# Binder variants against the helical hairpin of a GreA/GreB-type factor

## The target and its site

The target is a transcription elongation factor of the GreA/GreB family from the PVC group of bacteria. Such factors help stalled RNA polymerase resume by stimulating cleavage of the nascent transcript. The chain modelled here may be one domain of the full protein.

Target sequence: MNKKDVHQRFLEKLSAELESLTIAVKNSIAMATDEAHRAESKYDTFSLETSYLARGQAQRVTELRFALDRLNALSVKDLTRESAIQHGSLVRLESGTGKARTLYFCPGGGGEQVDVDGEEVYIVTFASPLGKAVLGKRLGATVEIKIGHDLQMFRIVDVA

The site lies on two long helical stretches of the target, roughly Thr22 to Asp34 and Phe46 to Arg70. It mixes greasy residues (Val25, Ile29, Ala32, Phe46, Ala54, Ala58, Val61, Phe66) with charged ones (Lys26, Asp34, Arg55, Arg65, Asp69, Arg70).

The binder is a 78-residue miniprotein whose two helices both face this surface, followed by a largely acidic tail.

Starting binder sequence: DDEEDREEKKIFKQLMEELEEVMEEQLEKIAKKGGSPPEEERLKRVFKIFKREFKEVIKQQPDNSDDDDDDDDDFVSV

Folding the sequences together gives this model.
């Protein structure tokens, strides 16, 4: 798995989504403007529905722009296997059940996901419980994280 | 940390400026098509709603609030 490919896949996916969402915002405004004419006999429902739509689109636009800005500011450097986990680390974790997860550490875009070489890769921030647990750790360390009601053990099996 | 907060505020300010530009563009399109004053007023009313909601979302971003890190209930990674 190539870190440059991972980074570029995130940029491409999120940029494409932002472009589509920008168009959707323009279309939503145009459609709501047309429906305002038809909905004049309907009291406050139109304004509430329009606000709800606008809120949802605003939330996603803001998330995407922040994630893209943080990704664009992130230096894509090759780290050694002995490097401490830091911004820009590509990290593979294994759970106690043997399931593996591949994570890309970035200051924004937490929870975003891409597929690279048939494997899912997720962005994690160091503000998250998982990120806080692994920050500064190295290959071979074991960390314990409470996720919901469950206590989970992870081992760091690769760092790049 | 304080430098990242300044960068985030700049990004969100740019977002609001872009939204204003979208509004102006759509108003100009209506005017060029010979749109009526009631149509322009409906667009302005709808756009006020969108602008308000975008501003509220930006205000509620954790990095744009002085005391906000506790508002991140969502674990956004795996």
């Amino acid at each position: 798995m190539n870190k440059k490919d991972v980074h570029q896949r995130f940029l491409e996916k999120l940029s494409a989504e932002l472009e589509s969402l920008t168009i959707a915002v323009k279309n939503s405004i145009a459609m709501a403007t047309d429906e305002a004419h038809r909905a004049e006999s309907k009291y406050d429902t139109f304004s509430l529905e329009t606000s709800y739509l606008a809120r949802g689109q605003a939330q996603r636009v803001t998330e995407l722009r922040f994630a893209l800005d943080r990704l664009n500011a992130l230096s894509v450097k090759d780290l050694t296997r002995e490097s401490a986990i830091q911004h820009g680390s590509l990290v593979r974790l294994e759970s106690g059940t043997g399931k593996a997860r591949t994570l890309y550490f970035c200051p924004g875009g937490g929870g975003e996901q891409v597929d690279v070489d048939g494997e899912e890769v997720y962005i994690v921030t160091f503000a998250s419980p998982l990120g806080k647990a692994v920050l500064g750790k190295r290959l071979g360390a074991t960390v314990e994280i409470k996720i919901g009601h469950d206590l989970q053990m992870f081992r760091i099996v690769d760092v790049a | 940390d304080d430098e990242e907060d300044r960068e985030e505020k700049k990004i969100f300010k740019q977002l609001m400026e872009e939204l204003e530009e979208v509004m102006e563009e759509q108003l100009e399109k209506i005017a060029k098509k010979g749109g009526s004053p009631p149509e322009e007023e409906r667009l302005k009313r709808v756009f006020k709603i969108f602008k308000r909601e975008f501003k509220e979302v930006i205000k509620q971003q954790p990095d744009n609030s002085d005391d906000d890190d506790d508002d991140d209930d969502d674990f956004v990674s795996v």

In the starting model, helix 1 of the binder runs along target residues Lys26 to Asp69, with Glu18 paired to Arg65 and Glu25 to Lys26. Helix 2 supplies most of the greasy contact, through Val46, Phe47, Ile49, Phe50, Phe54 and Val57. Every structure and every verdict below is computed; none has been measured in the laboratory. Each variant is compared with the reference, the best design so far, and replaces it only when its predicted binding is stronger.

## E39K + F75D

The first variant replaces Glu39, early in helix 2, with Lys, and Phe75, in the tail, with Asp. Predicted binding is stronger, and the variant becomes the reference. Glu39 only grazes the target's Thr33, whereas Lys39 forms a salt bridge with the target's Asp34. Phe75 has a marginal contact with Leu130, and Asp75 has no lasting one. The new pairing of opposite charges probably helps, though the two replacements are not separated here.

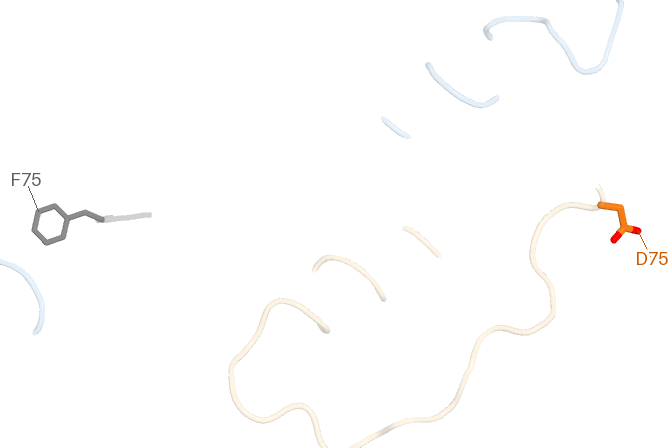
Close-up of F75D, with the old side chain in gray and the new one in orange, the old binder being laid onto the new pose; no target residue (blue) is close enough to be drawn. Here and below, any dashes link polar atoms that lie close in one sampled model; the text goes by what most predictions agree on, which may be fewer bonds.

## V46I + F54L

Both replacements fall on the greasy face of helix 2: Val46 becomes Ile and Phe54 becomes Leu. Together they are computed to be highly unfavorable, and the reference stands. In the reference, Val46 nestles against the target's Ile29, Ala32 and Phe46, while Phe54 covers Ala58 and Val61. The variant yields no trustworthy placement, so its own contacts cannot be read. Both new side chains are still greasy, which suggests that size and shape matter here as well as polarity, but the pair cannot be untangled.

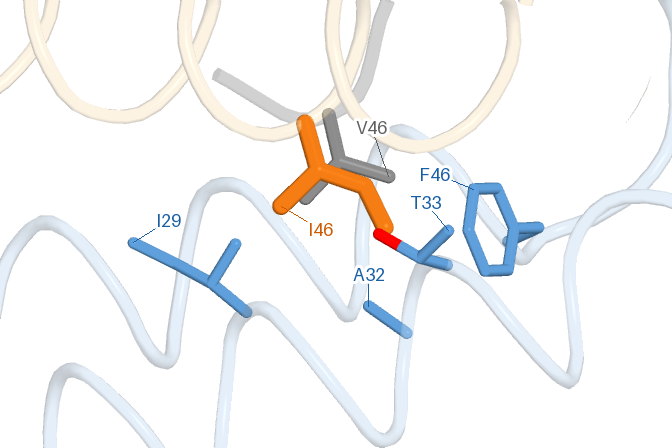
Close-up of V46I, the variant laid onto the earlier design's pose, with target residues Ile29, Ala32, Thr33 and Phe46.

## K39L

This variant replaces Lys39 alone with Leu. It is expected to hurt binding, and Lys39 stays. The salt bridge to the target's Asp34 disappears, leaving Leu39 with a light touch on Thr33. Since nothing else changes, the loss belongs to this position, and the likely reason is that a neutral side chain cannot pair with Asp34.

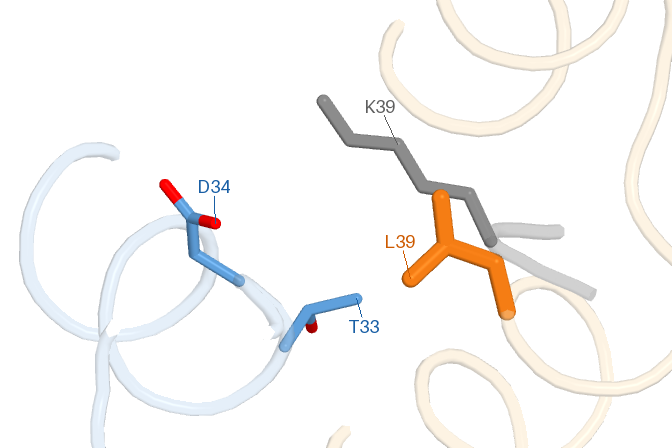
Close-up of K39L, with target residues Thr33 and Asp34.

## E7D + I49H

Here Glu7, near the start of helix 1, becomes Asp, and Ile49, in helix 2, becomes His. Predicted binding is far weaker, and the reference is kept. Glu7 sits near the target's Asp69, a like charge that Asp would retain. Ile49 packs against Ser47, Thr50 and Ser51. No reliable pose emerges for the variant. The more polar His may suit Ile49's packing role poorly, but the share of each replacement is unknown.

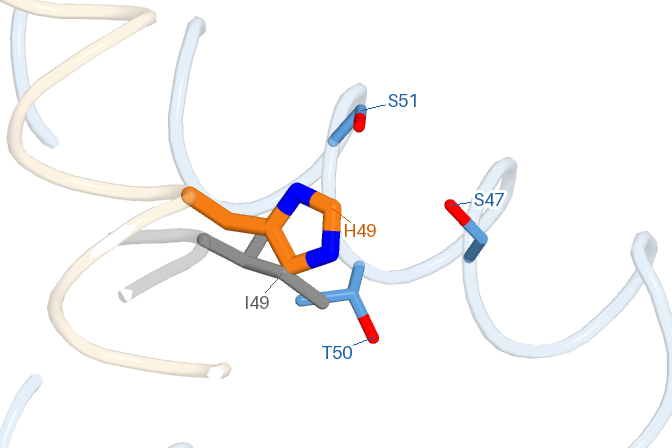
Close-up of I49H, with target residues Ser47, Thr50 and Ser51.

## E18K + V22Y + R42W

Two replacements lie in helix 1 (Glu18 to Lys, Val22 to Tyr) and one in helix 2 (Arg42 to Trp). The combination is computed to be unfavorable and is not carried forward. Glu18 gives up its salt bridge with the target's Arg65, and Lys18 merely skims Lys26. Tyr22 does gain something: a hydrogen bond to the backbone of Lys26 and packing on Ile29. Trp42 keeps Ala36 and His37 and adds Phe46, but loses Arg42's hydrogen bond to the backbone of Thr33. The whole pose also shifts, with Ile11 leaving Phe66 and Gln14 losing its hydrogen bond to Arg65. One plausible cost is the positive charge introduced at position 18, close to a basic part of the target.

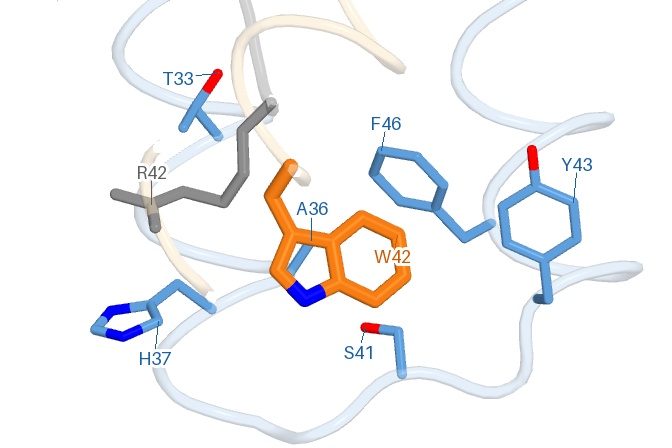
Close-up of R42W, with target residues Thr33, Ala36, His37, Ser41, Tyr43 and Phe46.

## D75P

This single replacement turns Asp75, in the tail, into Pro. Predicted binding is essentially unchanged, and the reference remains as it is. Neither side chain holds a steady contact with the target, which fits the flat result. Small gains appear elsewhere, Ile11 against Arg65 and Gln61 against Thr62, without any visible benefit.

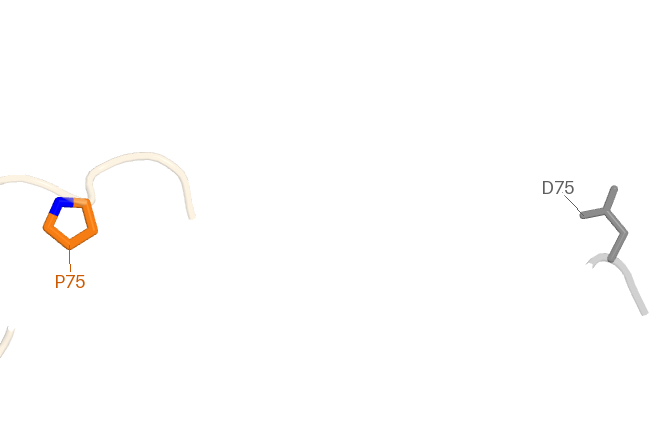
Close-up of D75P, the old binder laid onto the new pose; no target residue is close enough to be drawn.

## R42M + F50L + Q60D

Arg42 becomes Met and Phe50 becomes Leu, both in helix 2, while Gln60, in the loop beyond it, becomes Asp. The variant is expected to hurt binding badly, and it is set aside. In the reference, Arg42 hydrogen-bonds to the backbone of Thr33, and Phe50 fills a pocket formed by the target's Val25, Ser28, Ile29, Thr50 and Ala54. Gln60 has only slight contact with Arg55. With no dependable pose, the cause stays open; loss of the aromatic ring at position 50 is one candidate, and loss of Arg42's polar group another.

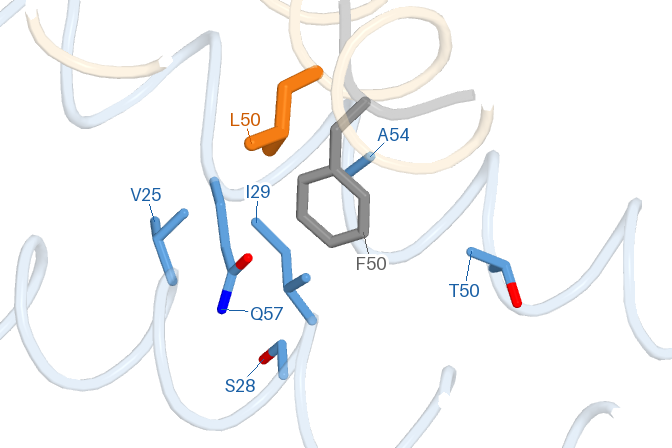
Close-up of F50L, the variant laid onto the earlier design's pose, with target residues Val25, Ser28, Ile29, Thr50, Ala54 and Gln57.

## E25Y + F50T

Glu25, in helix 1, becomes Tyr, and Phe50 becomes Thr. Predicted binding is much weaker, so the reference holds. Glu25 pairs with the target's Lys26, a salt bridge that neutral Tyr cannot make. Thr is far smaller than Phe and would probably leave much of the pocket around Val25 and Ile29 unfilled. The model finds no convincing placement, and either change could contribute.

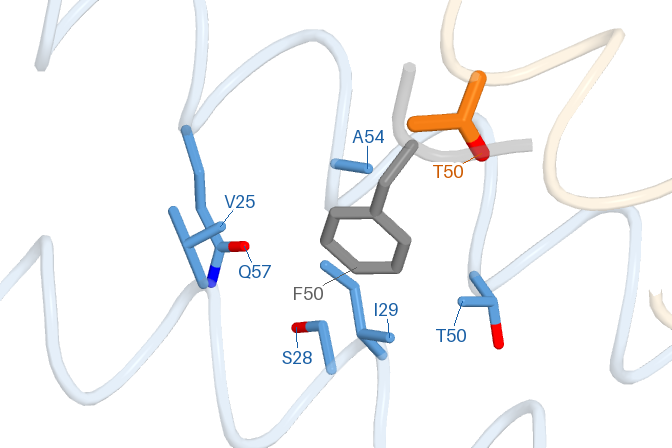
Close-up of F50T, with target residues Val25, Ser28, Ile29, Thr50, Ala54 and Gln57.

## E53D

Glu53, in helix 2, is replaced by Asp and nothing else changes. The replacement is computed to be strongly unfavorable, and Glu53 is retained. Glu53 packs on the target's Ser51, Ala54 and Arg55 and forms a salt bridge with Arg55. Asp carries the same charge on a slightly shorter side chain, yet the predicted complex is no longer well defined. The contacts alone do not explain so large a loss.

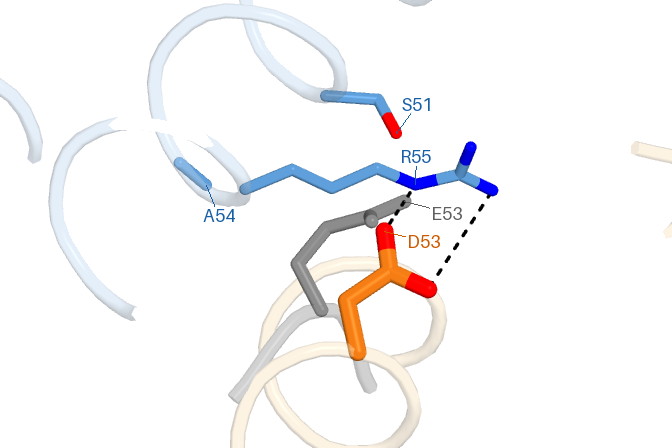
Close-up of E53D, with target residues Ser51, Ala54 and Arg55.

## V46Q + E56W

In helix 2, Val46 becomes Gln and Glu56 becomes Trp. Predicted binding drops sharply, and the reference is unchanged. Val46 again starts out against the target's Ile29, Ala32 and Phe46, and Glu56 lies at the edge of the interface, just reaching Arg55. No firm pose is available for the variant. A polar Gln is probably a poor match for Val46's greasy surroundings, though the bulky Trp may also contribute.

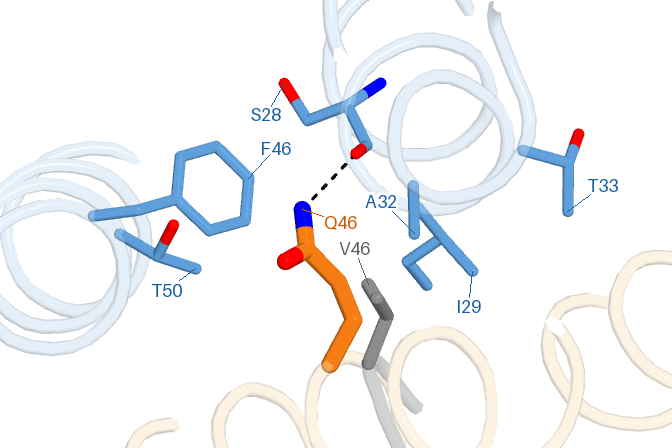
Close-up of V46Q, with target residues Ser28, Ile29, Ala32, Thr33, Phe46 and Thr50.

## V22I + F50Y + V78N

Val22, in helix 1, becomes Ile; Phe50, in helix 2, becomes Tyr; and Val78, at the end of the tail, becomes Asn. Predicted binding is stronger, and this variant is the new reference. Ile22 still packs on the target's Lys26. Tyr50 keeps Val25, Ile29, Thr50 and Ala54, gives up Ser28 and gains a hydrogen bond to Gln57. Position 78 has no steady contact before or after. Tyr plausibly suits the pocket because it keeps the aromatic ring and adds a polar group, but the pose shifts and the three replacements are not tested apart.

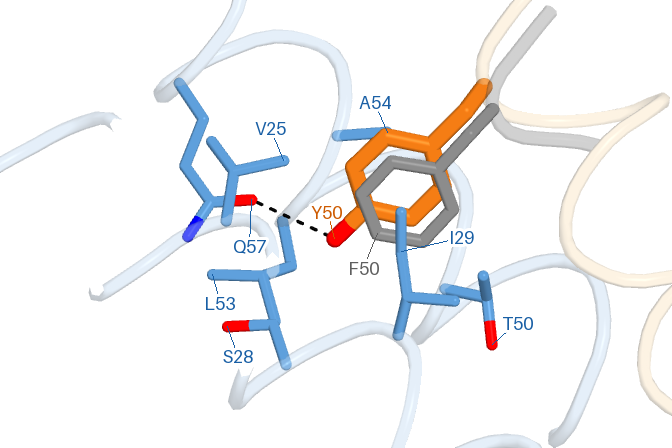
Close-up of F50Y, with target residues Val25, Ser28, Ile29, Thr50, Leu53, Ala54 and Gln57.

## L15E + E18Q + R52L

Leu15 becomes Glu and Glu18 becomes Gln in helix 1, and Arg52 becomes Leu in helix 2. The trio is computed to be very unfavorable, and none of it is kept. In the reference, Leu15 packs on the target's Arg65, Glu18 forms a salt bridge with the same residue, and Arg52 hydrogen-bonds to Ser51. Gln18 is neutral and Leu52 is nonpolar, so two polar interactions are probably weakened or lost. The variant has no secure pose to confirm this.

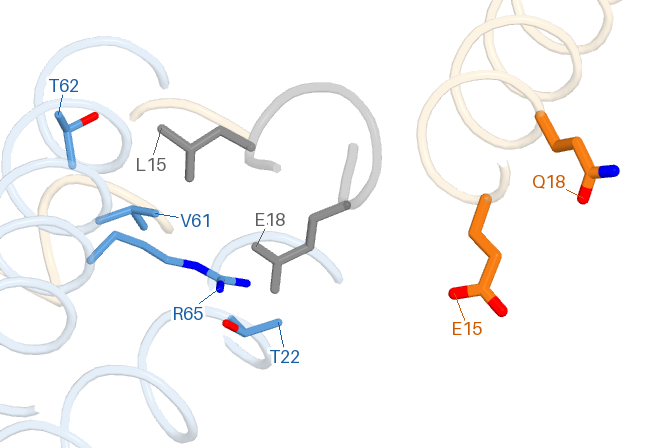
Close-up of L15E and E18Q, the variant laid onto the earlier design's pose, with target residues Thr22, Val61, Thr62 and Arg65.

## E53A + S77L

Glu53 becomes Ala, and Ser77, in the tail, becomes Leu. The pair is expected to help, and it enters the reference. Ala53 still packs on the target's Ala54 and Arg55 but no longer has the salt bridge to Arg55 or the contact with Ser51. Tyr50 loses its packing on Thr50, and Arg52 its hydrogen bond to Ser51. Position 77 touches nothing steadily in either design. The contacts shrink while the prediction improves, so they do not account for the gain.

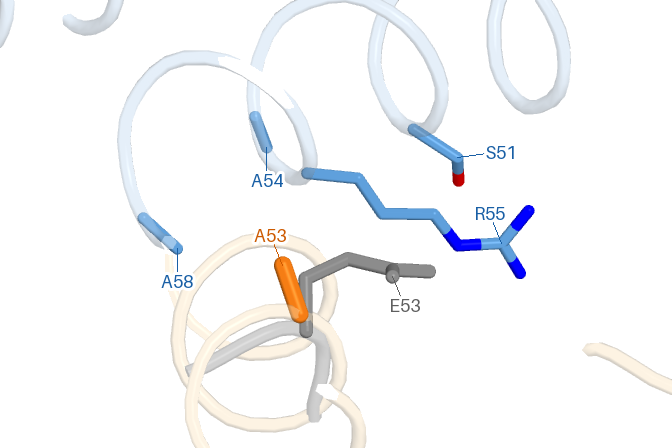
Close-up of E53A, with target residues Ser51, Ala54, Arg55 and Ala58.

## E7R + L43K

Glu7, in helix 1, becomes Arg, and Leu43, in helix 2, becomes Lys. Predicted binding is far weaker, and the reference stays in place. Glu7 pairs with the target's Arg70 but lies near the like-charged Asp69. Arg7 reverses this, pairing with Asp69 and facing Arg70. Lys43 packs on Thr33, where Leu43 has only loose contact with Ile29 and Thr33. Arg45 gains a hydrogen bond to Ser47, while Lys39 loses its salt bridge with Asp34 and Arg42 its hydrogen bond to the backbone of Thr33. Those two losses may contribute, since the charge reversal at position 7 simply trades one pairing for another.

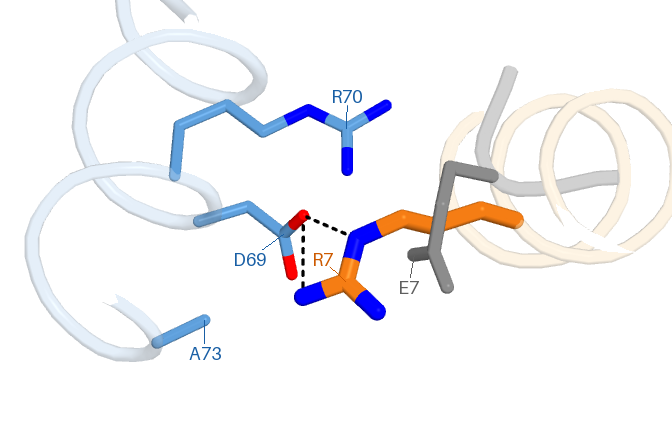
Close-up of E7R, with target residues Asp69, Arg70 and Ala73.

## L15S

Leu15, in helix 1, is replaced by Ser alone. Predicted binding is stronger, and Ser15 is carried forward. Leu15 packs on the target's Thr62 and Arg65, whereas Ser15 makes only faint contact with Val61 and Arg65. Its neighbors gain instead: Gln14 packs on Arg65, and Glu18 packs on and hydrogen-bonds to Thr22. A smaller side chain at position 15 may make room for them.

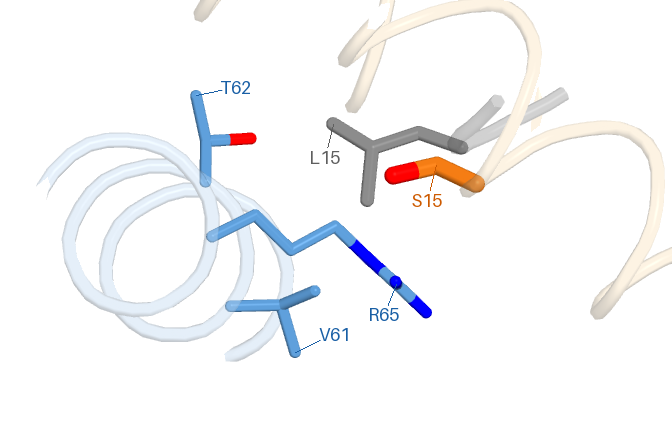
Close-up of L15S, with target residues Val61, Thr62 and Arg65.

## E7V + P38I + R45Q

Glu7 becomes Val in helix 1, while Pro38 becomes Ile and Arg45 becomes Gln in helix 2. The combination is computed to be favorable and becomes the reference. Val7 packs on the target's Phe66 and Asp69, giving up the salt bridge with Arg70 but also the like charge beside Asp69. Position 38 has no steady contact either way, and Gln45 exchanges packing on Tyr43 for a faint touch on Phe46. Elsewhere, Glu4 now packs on Phe66, and Arg42 packs on Phe46 and hydrogen-bonds to the backbone of Ala32. A greasy side chain next to Phe66 is a reasonable source of the gain, but the other replacements may share in it.

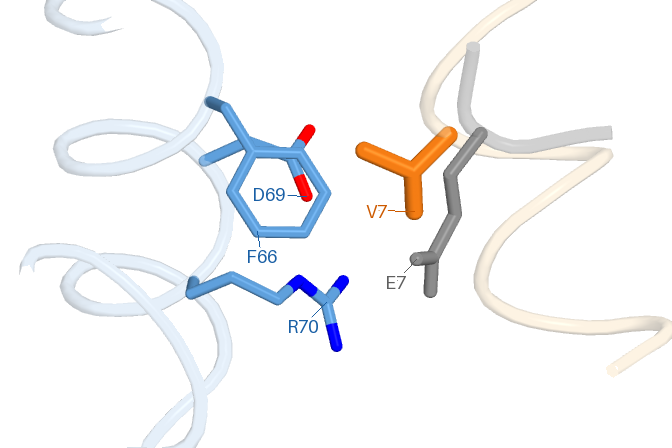
Close-up of E7V, with target residues Phe66, Asp69 and Arg70.

## The best design

The last variant is the best overall, with predicted binding far stronger than that of the starting design and a confidently modelled interface.

Final binder sequence: DDEEDRVEKKIFKQSMEELEEIMEEQLEKIAKKGGSPIKEERLKQVFKIYKRAFKEVIKQQPDNSDDDDDDDDDDVLN

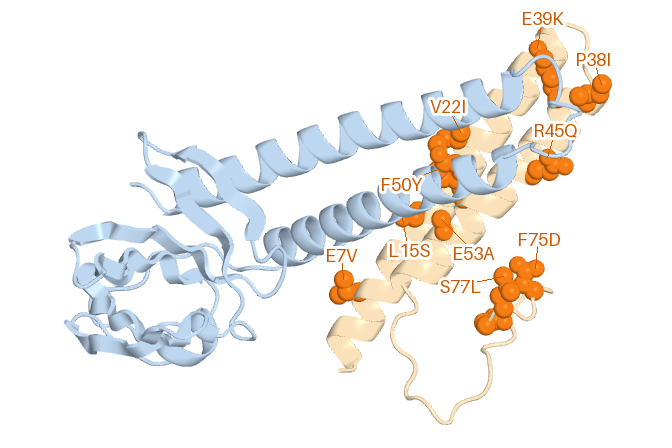
The whole final complex, with the target in pale blue, the binder in pale orange and the side chains that differ from the start as orange spheres.

## What this target wants from a binder

The predictions favor a greasy core on helix 2 of the binder, framed by well-placed charges. Position 50 favors an aromatic side chain for the pocket around the target's Val25, Ile29 and Ala54: Tyr appears in a favorable combination, Leu and Thr only in unfavorable ones. Val46, Ile49 and Phe54 are best left alone, since every combination that alters them fares much worse, though none tests them singly.

Charge should answer charge. Lys39, facing Asp34, is the clearest case, because Leu alone weakens the prediction. Glu18, near Arg65, and Arg42, which reaches backbone in the target's first helical stretch, also look worth keeping, on evidence from combined replacements only.

On helix 1, position 15 favors small Ser over Leu. Position 7 seems to prefer greasy Val beside Phe66, as the variants with Asp or Arg there do badly, again in company. Position 53 is a caution: Asp alone is very harmful, yet Ala appears in a favorable pair, so a salt bridge on the model is no guarantee of value. The tail matters little where it is tested alone, at position 75, and effort is better spent on the helices.